# Mutating a minibinder against a CGCGG family RiPP protein

The target is a CGCGG family rSAM-modified RiPP protein from Bacillaceae.

Target sequence: MKQDQSWSASLEHGEYAHDQALVIQHSIEAVDETATGTYVNLVTPNEFGNPEEYLTEVLIEKFGSSINVQYKDECGCGGHVLRVYK

Starting binder sequence: SYRRLARELIRIIRNTPLEDDEEVFERMLDAIESKLDEIRAARRTIAVKSKVEHVKAMIEKLKKAGLPESLEKVRSIFINNAYELLAIQ

Folding the sequences together gives this model.
Amino acid sequence: MKQDQSWSASLEHGEYAHDQALVIQHSIEAVDETATGTYVNLVTPNEFGNPEEYLTEVLIEKFGSSINVQYKDECGCGGHVLRVYK
Amino acid sequence: SYRRLARELIRIIRNTPLEDDEEVFERMLDAIESKLDEIRAARRTIAVKSKVEHVKAMIEKLKKAGLPESLEKVRSIFINNAYELLAIQ
């Protein structure tokens, strides 16, 4: 099922804050759920630092040229925002 | 259906009396958590799973902190999140 408007995936709290592999897995699934011509903001745990260091490479390997990945900044919510344009 | 469950969540939050009563507040949190479990089961997307986890994490913090300084602010936060869940397709 696709989100047909740009959206945010909240991956920064709870179980995500203790499980980087889960963050990666659910980020991939979130990008899959993102409709072409829209984007998803992946909000990732502060505990793992800048997602460009562990997440961007995985997303590009998985989706290739079909996506564009942009680090937006830290949010006041205790996480980092990595935007994936599809 | 998913939309019915999200509307039920909104009703639970709106209908809880705003009283300085720890038992009333705890019952609201338990009811919200139970409804979130039903909502998560009704739709398997990451959009729903991640939003439910976000709200459940907030519930756990509130349970540890006890009665909040502003019950109205807490209710507003839960209402906003419930409307966000309702808006997910």

Nothing here is measured; all structures and effects on binding are computational predictions.

## 1. R43K/I46F/A47V

In the starting binder, the first parent, loop residue R43 grazes target M1. On helix 3, I46 lies against target H26, E29, A30 and E33, A47 meets target Q3 and W7, and both backbones hydrogen-bond to E33. With R43K/I46F/A47V, computed binding goes down sharply. No reliable pose emerges; the larger side chains may crowd the site, though their effects cannot be separated.

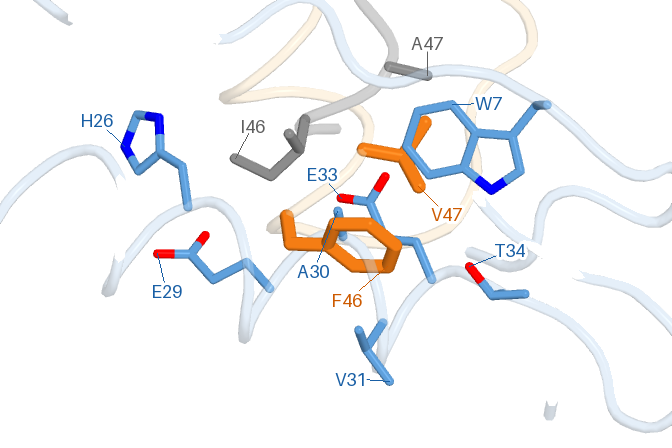
I46F/A47V overlaid on the parent's pose near target W7, H26 and E33, with old side chains gray, new ones orange and target residues blue. In every panel, a dashed line is a polar contact in that particular model; a bond that most other predictions lack is treated as absent in the text.

## 2. T45S/I46T/A47N

This variant makes positions 46 and 47 polar and trims loop residue T45, which touches target M1 and E33. Computed binding again falls steeply. The binder has no dependable placement, perhaps because burying polar groups here costs hydrogen bonds to water.

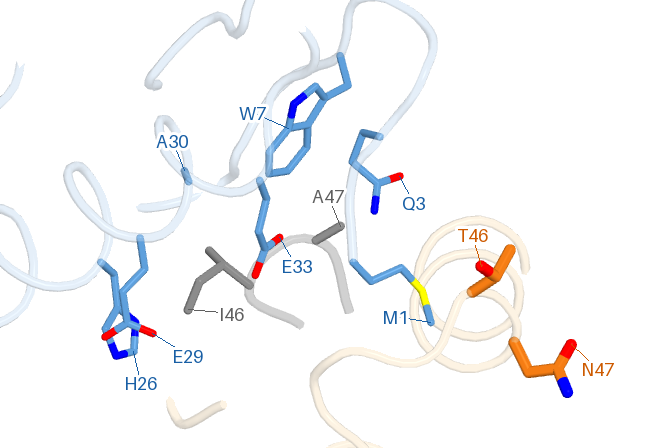
I46T/A47N overlaid on the parent's pose near target Q3, W7 and E33.

## 3. A47E

Glutamate replaces the alanine beside target Q3 and W7. Computed binding goes down, and the pose becomes uncertain. A long acidic side chain probably fits poorly so near target E33.

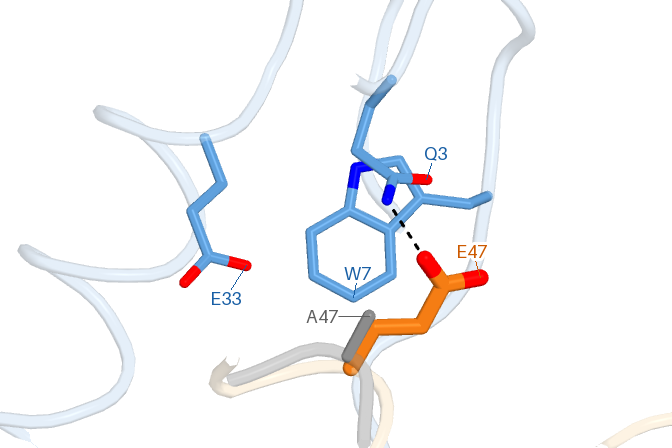
A47E beside target Q3, W7 and E33.

## 4. I46T

The isoleucine resting on the target helix from H26 to E33 becomes threonine. This alone brings a large drop in computed binding, with no convincing pose. Threonine keeps the branched shape but adds a hydroxyl, suggesting that the site prefers a nonpolar side chain.

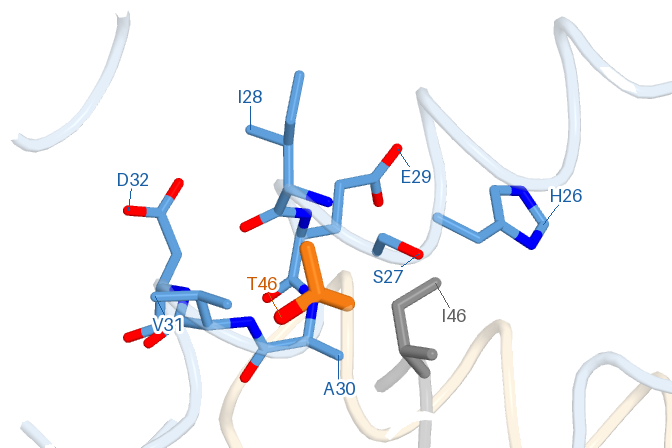
I46T overlaid on the parent's pose near target H26, E29 and A30.

## 5. T45K/E53N/H54L

Binder T45 touches target M1 and E33; E53 meets target G14 and Y16 and hydrogen-bonds to the E15 backbone; H54 touches target S10. Mutating all three leaves computed binding about level, and the parent stays. K45 hydrogen-bonds to target Q3 and the M1 backbone, N53 bonds to the target H13 backbone, and L54 still meets S10. Gains may offset losses, including binder A47's contact with Q3.

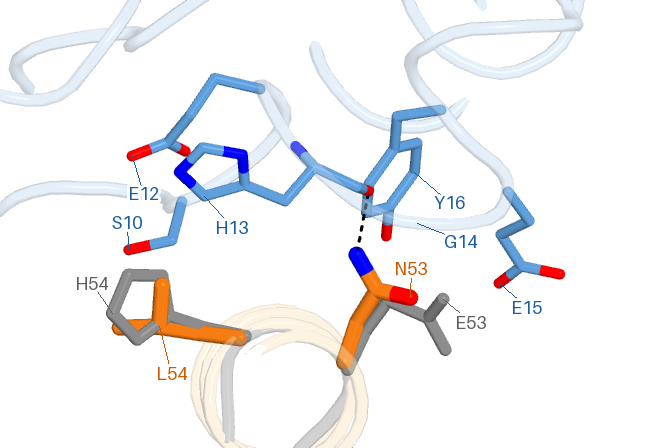
E53N/H54L near target S10, H13 and Y16.

## 6. A57D

A57, further along helix 3, only brushes target H13 and G14. With aspartate, computed binding goes up, and this variant becomes the parent. D57 settles against G14, which plausibly outweighs the loss of binder S50's hydrogen bond to the target S10 backbone.

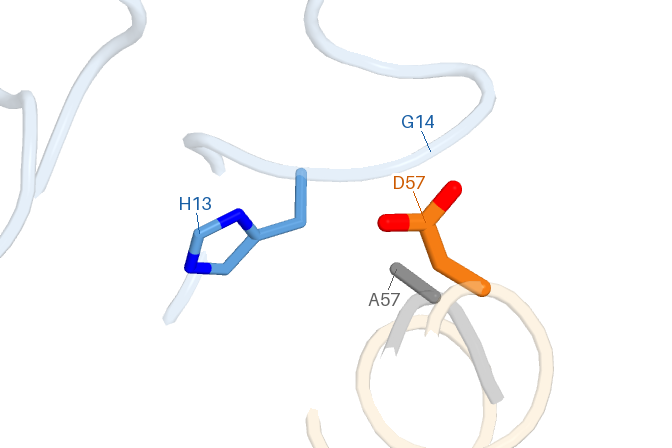
A57D beside target H13 and G14.

## 7. I46V

Valine shortens the side chain facing target H26, E29, A30 and E33 by one carbon. Computed binding rises, so the mutation is carried forward. V46 keeps H26, E29 and the backbone hydrogen bond to E33, but no longer presses against A30 or E33. It may seat more easily while remaining nonpolar, unlike the similarly sized threonine.

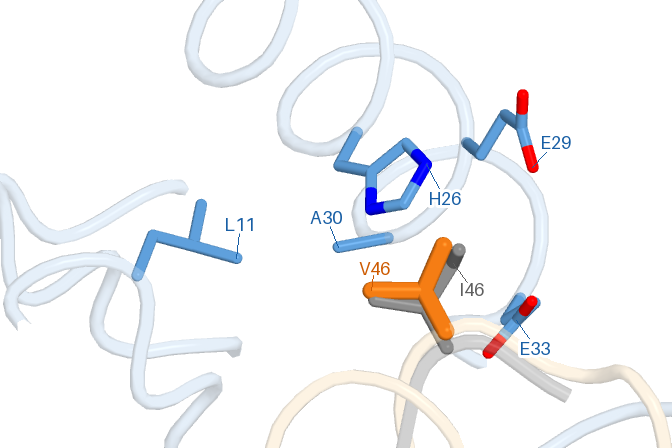
I46V facing target H26, E29, A30 and E33.

## 8. S50K

Lysine replaces the helix 3 serine that sits against target S10 and Y16. The fall in computed binding is large, and no reliable pose remains. There is probably too little room for a long, charged side chain.

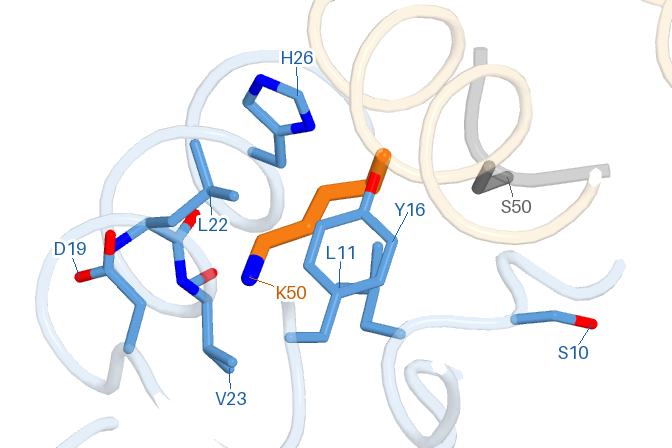
S50K overlaid on the parent's pose near target S10, L11 and Y16.

## 9. D21S/D37E/K64E

These binder residues lie in a loop, helix 2 and helix 3, respectively, and none steadily touches the target. Computed binding goes up, and all three mutations join the parent. The new residues make no lasting contacts either, so the interface does not explain the gain.

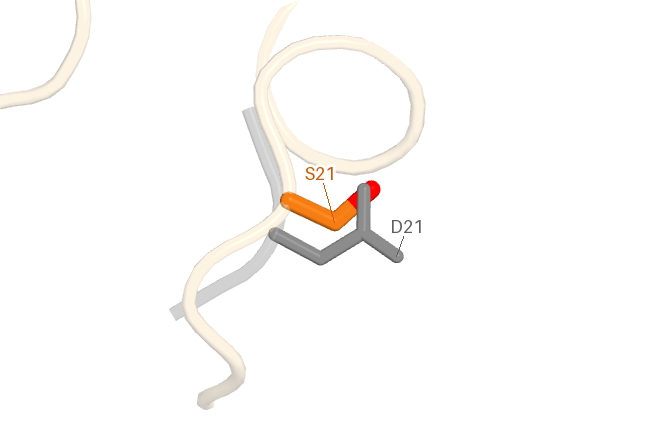
D21S, with no target residue near enough to draw.

## 10. E53S/D57K/I88V

Binder E53 lies along target G14, E15 and Y16, bonding to the E15 backbone despite their like charges. D57 touches target G14, and loop residue I88 grazes target Q3. Together the mutations send computed binding far down. V88 still grazes Q3, but S53 and K57 make no steady contact, so release of the target loop around G14 is a likely cause.

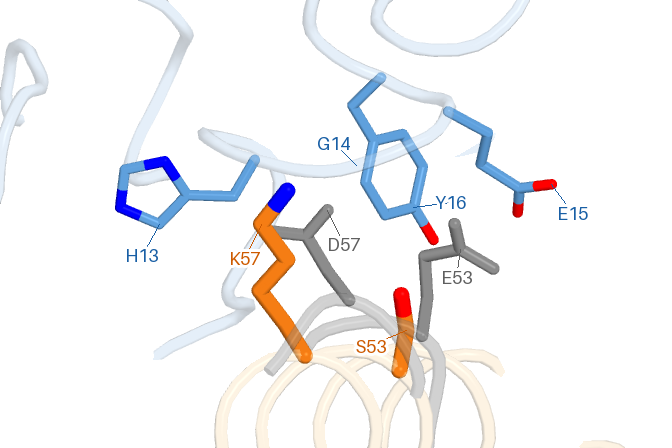
E53S/D57K near target H13, G14, E15 and Y16.

## 11. S34N

S34, on binder helix 2, has no persistent target contact. Asparagine leaves computed binding essentially unchanged and is not kept. It likewise finds no partner on the target.

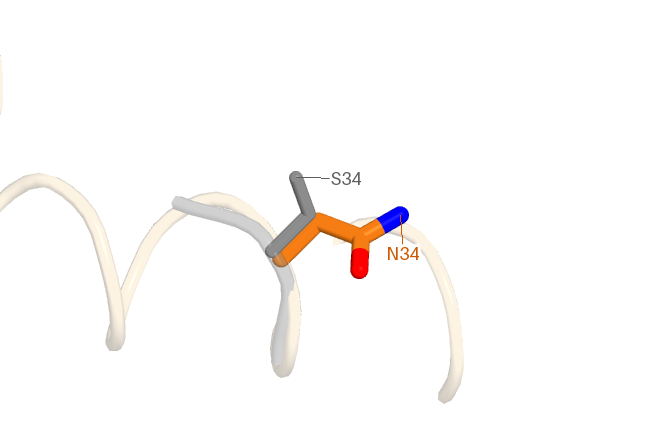
S34N, with no target residue within drawing range.

## 12. N81L

Leucine replaces a helix 4 asparagine that lies outside the interface. Computed binding holds steady, and the parent is retained. L81 also stays clear of the target, so its nonpolar surface presumably adds little.

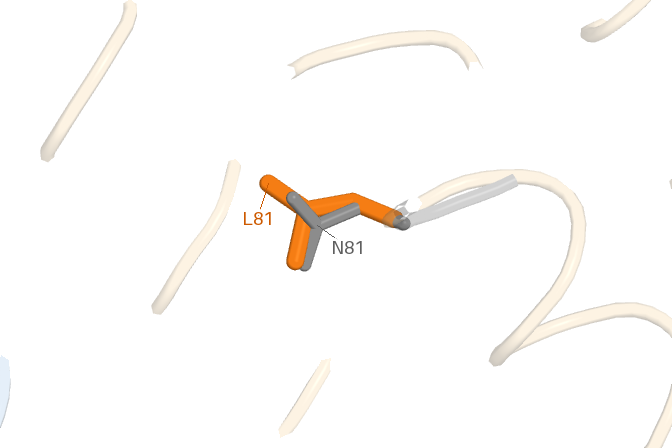
N81L, with no target residue close enough to show.

## 13. D57L

The aspartate against target G14 becomes leucine, similar in shape but nonpolar. Computed binding drops heavily. L57 touches target H13 instead, while binder E53 loses its packing against target E15 and Y16, and binder H54 loses H13. Leucine seems to disturb how this whole stretch of helix meets the target.

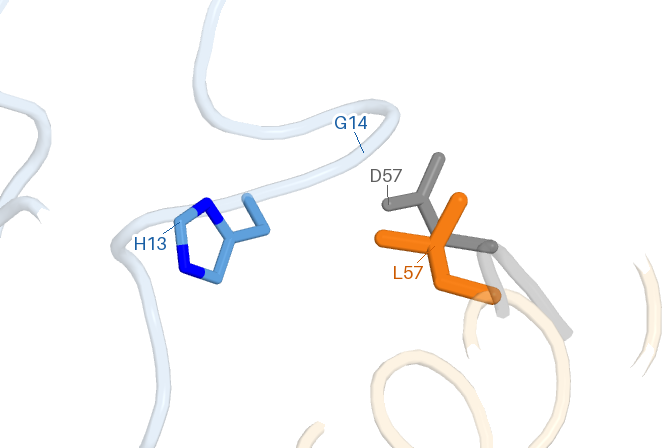
D57L beside target H13 and G14.

## 14. T45S/S50K/D57N

In the parent, T45 touches target E33, S50 meets target S10 and Y16, and D57 meets target G14. The variant's computed binding is far lower, with no trustworthy pose. S50K did this alone and could suffice here, so little can be said of its companions.

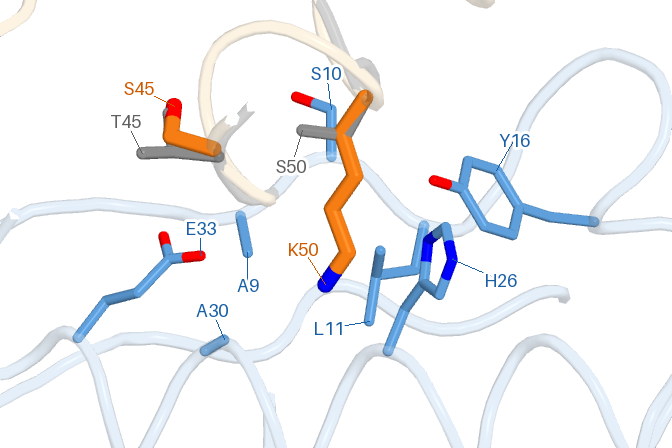
T45S/S50K overlaid on the parent's pose near target S10, Y16 and E33.

## 15. A47Q/E53L/I88L

Binder A47 contacts target Q3, W7 and E33, E53 spans target G14 to Y16, and I88 skims target Q3. Computed binding goes down by a wide margin. Q47 retains only W7, L53 only Y16, and L88 nothing steady. Binder S50 also loses target S10, and binder Q89 loses Q3. New contacts, including a salt bridge from binder K49 to target E29, apparently cannot replace the lost hydrogen bonds.

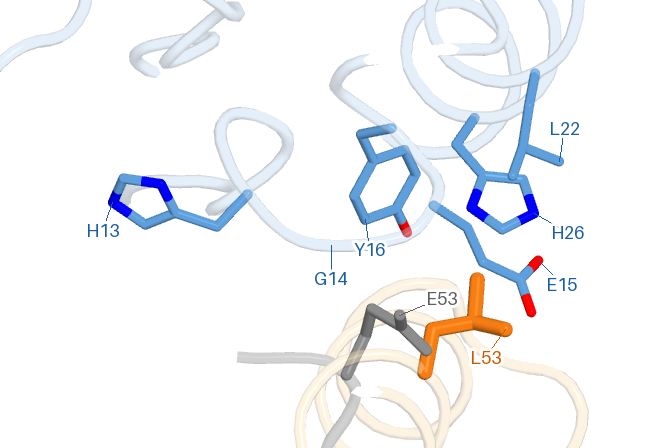
E53L near target G14, E15 and Y16.

## 16. E53N/D57T/Q89N

Binder E53 and D57 both touch target G14, with E53 close to the acidic target E15. The binder's terminal Q89 hydrogen-bonds to target Q3 and D4. With all three mutated, computed binding goes up, giving a new parent.

N53 bonds to the target H13 backbone and touches Y16, T57 rests on H13, and binder H54 shifts from H13 to target S10. N89 keeps the Q3 and D4 bonds, adding contact with target M1 and a bond to the K2 backbone. Reduced charge repulsion and a better anchored terminus may both contribute, but neither is isolated.

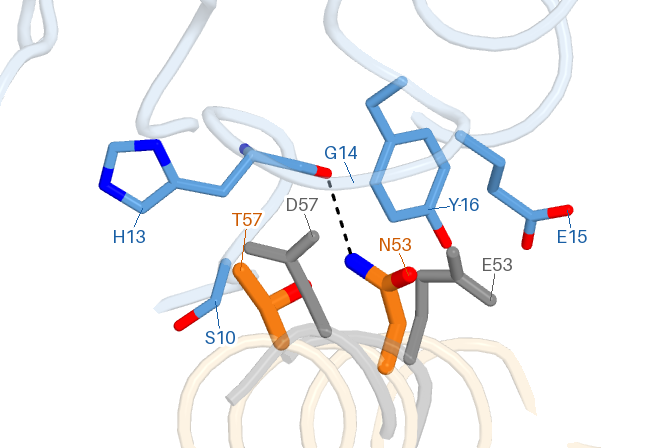
E53N/D57T near target H13, G14, E15 and Y16.

## 17. T45I/V46I/T57V

This variant removes the hydroxyls of T45, against target E33, and T57, against target H13, and restores isoleucine beside target H26 and E29. Computed binding plunges, and the pose is unresolved. Since earlier parents accommodate I46, the nonpolar replacements at 45 and 57, or the combined bulk, are likelier causes.

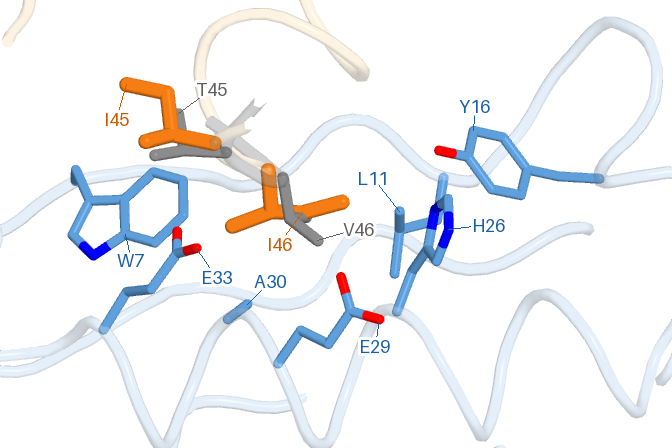
T45I/V46I overlaid on the parent's pose near target H26, E29 and E33.

## 18. K49Y

K49, on helix 3, lightly touches target Y16 and H26. Tyrosine makes little difference to computed binding and is not adopted. Y49 lies against both residues and hydrogen-bonds to target E15, so added contacts alone do not ensure a predicted gain.

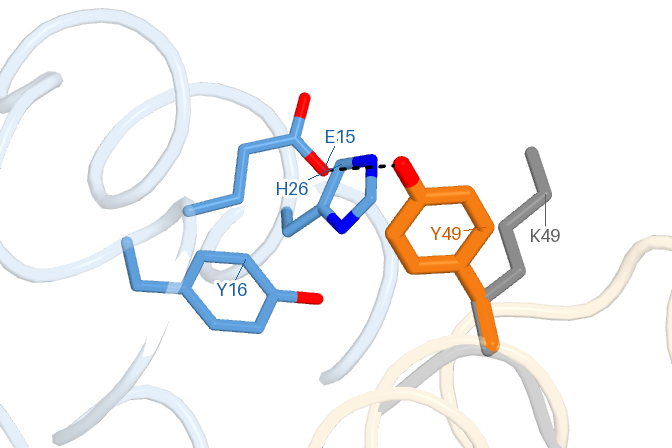
K49Y beside target E15, Y16 and H26.

## The final design and what the predictions favor

The best design is variant 16, which carries D21S/D37E/I46V/E53N/A57T/K64E/Q89N. Its computed binding is far above that of the start, and its interface is confidently predicted.

Final sequence: SYRRLARELIRIIRNTPLEDSEEVFERMLDAIESKLEEIRAARRTVAVKSKVNHVKTMIEKLKEAGLPESLEKVRSIFINNAYELLAIN

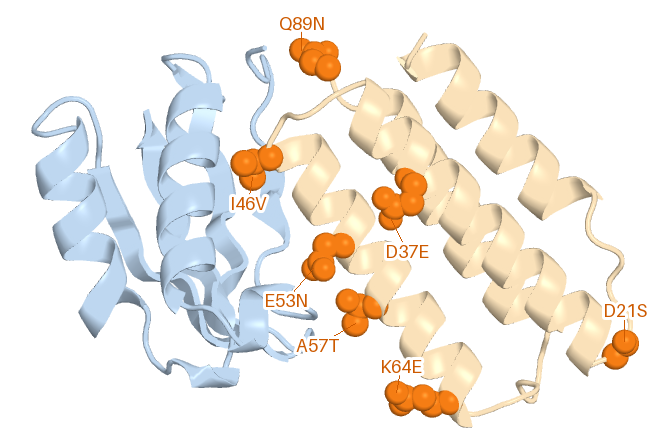
The final complex, with the target pale blue, the binder pale orange and side chains that differ from the start as orange spheres.

The predictions favor compact side chains along binder helix 3. Nonpolar valine suits position 46, against target H26 and E29, and alanine suits 47, beside target Q3 and W7. Both backbones bond to target E33, which binder T45 also touches. Serine fits at 50, against target S10 and Y16, while H54 adds to the S10 contact.

Around target H13, the favored combination is polar and uncharged: asparagine at 53, bonding to the backbone, and threonine at 57. These arrive together with asparagine at 89, which holds the target's N-terminus.

Single mutations argue against threonine at 46, glutamate at 47, lysine at 50 and leucine at 57. Combined mutations suggest, less directly, avoiding extra bulk at 45 to 47 and any residue at 53 that gives up the hydrogen bond to the target backbone.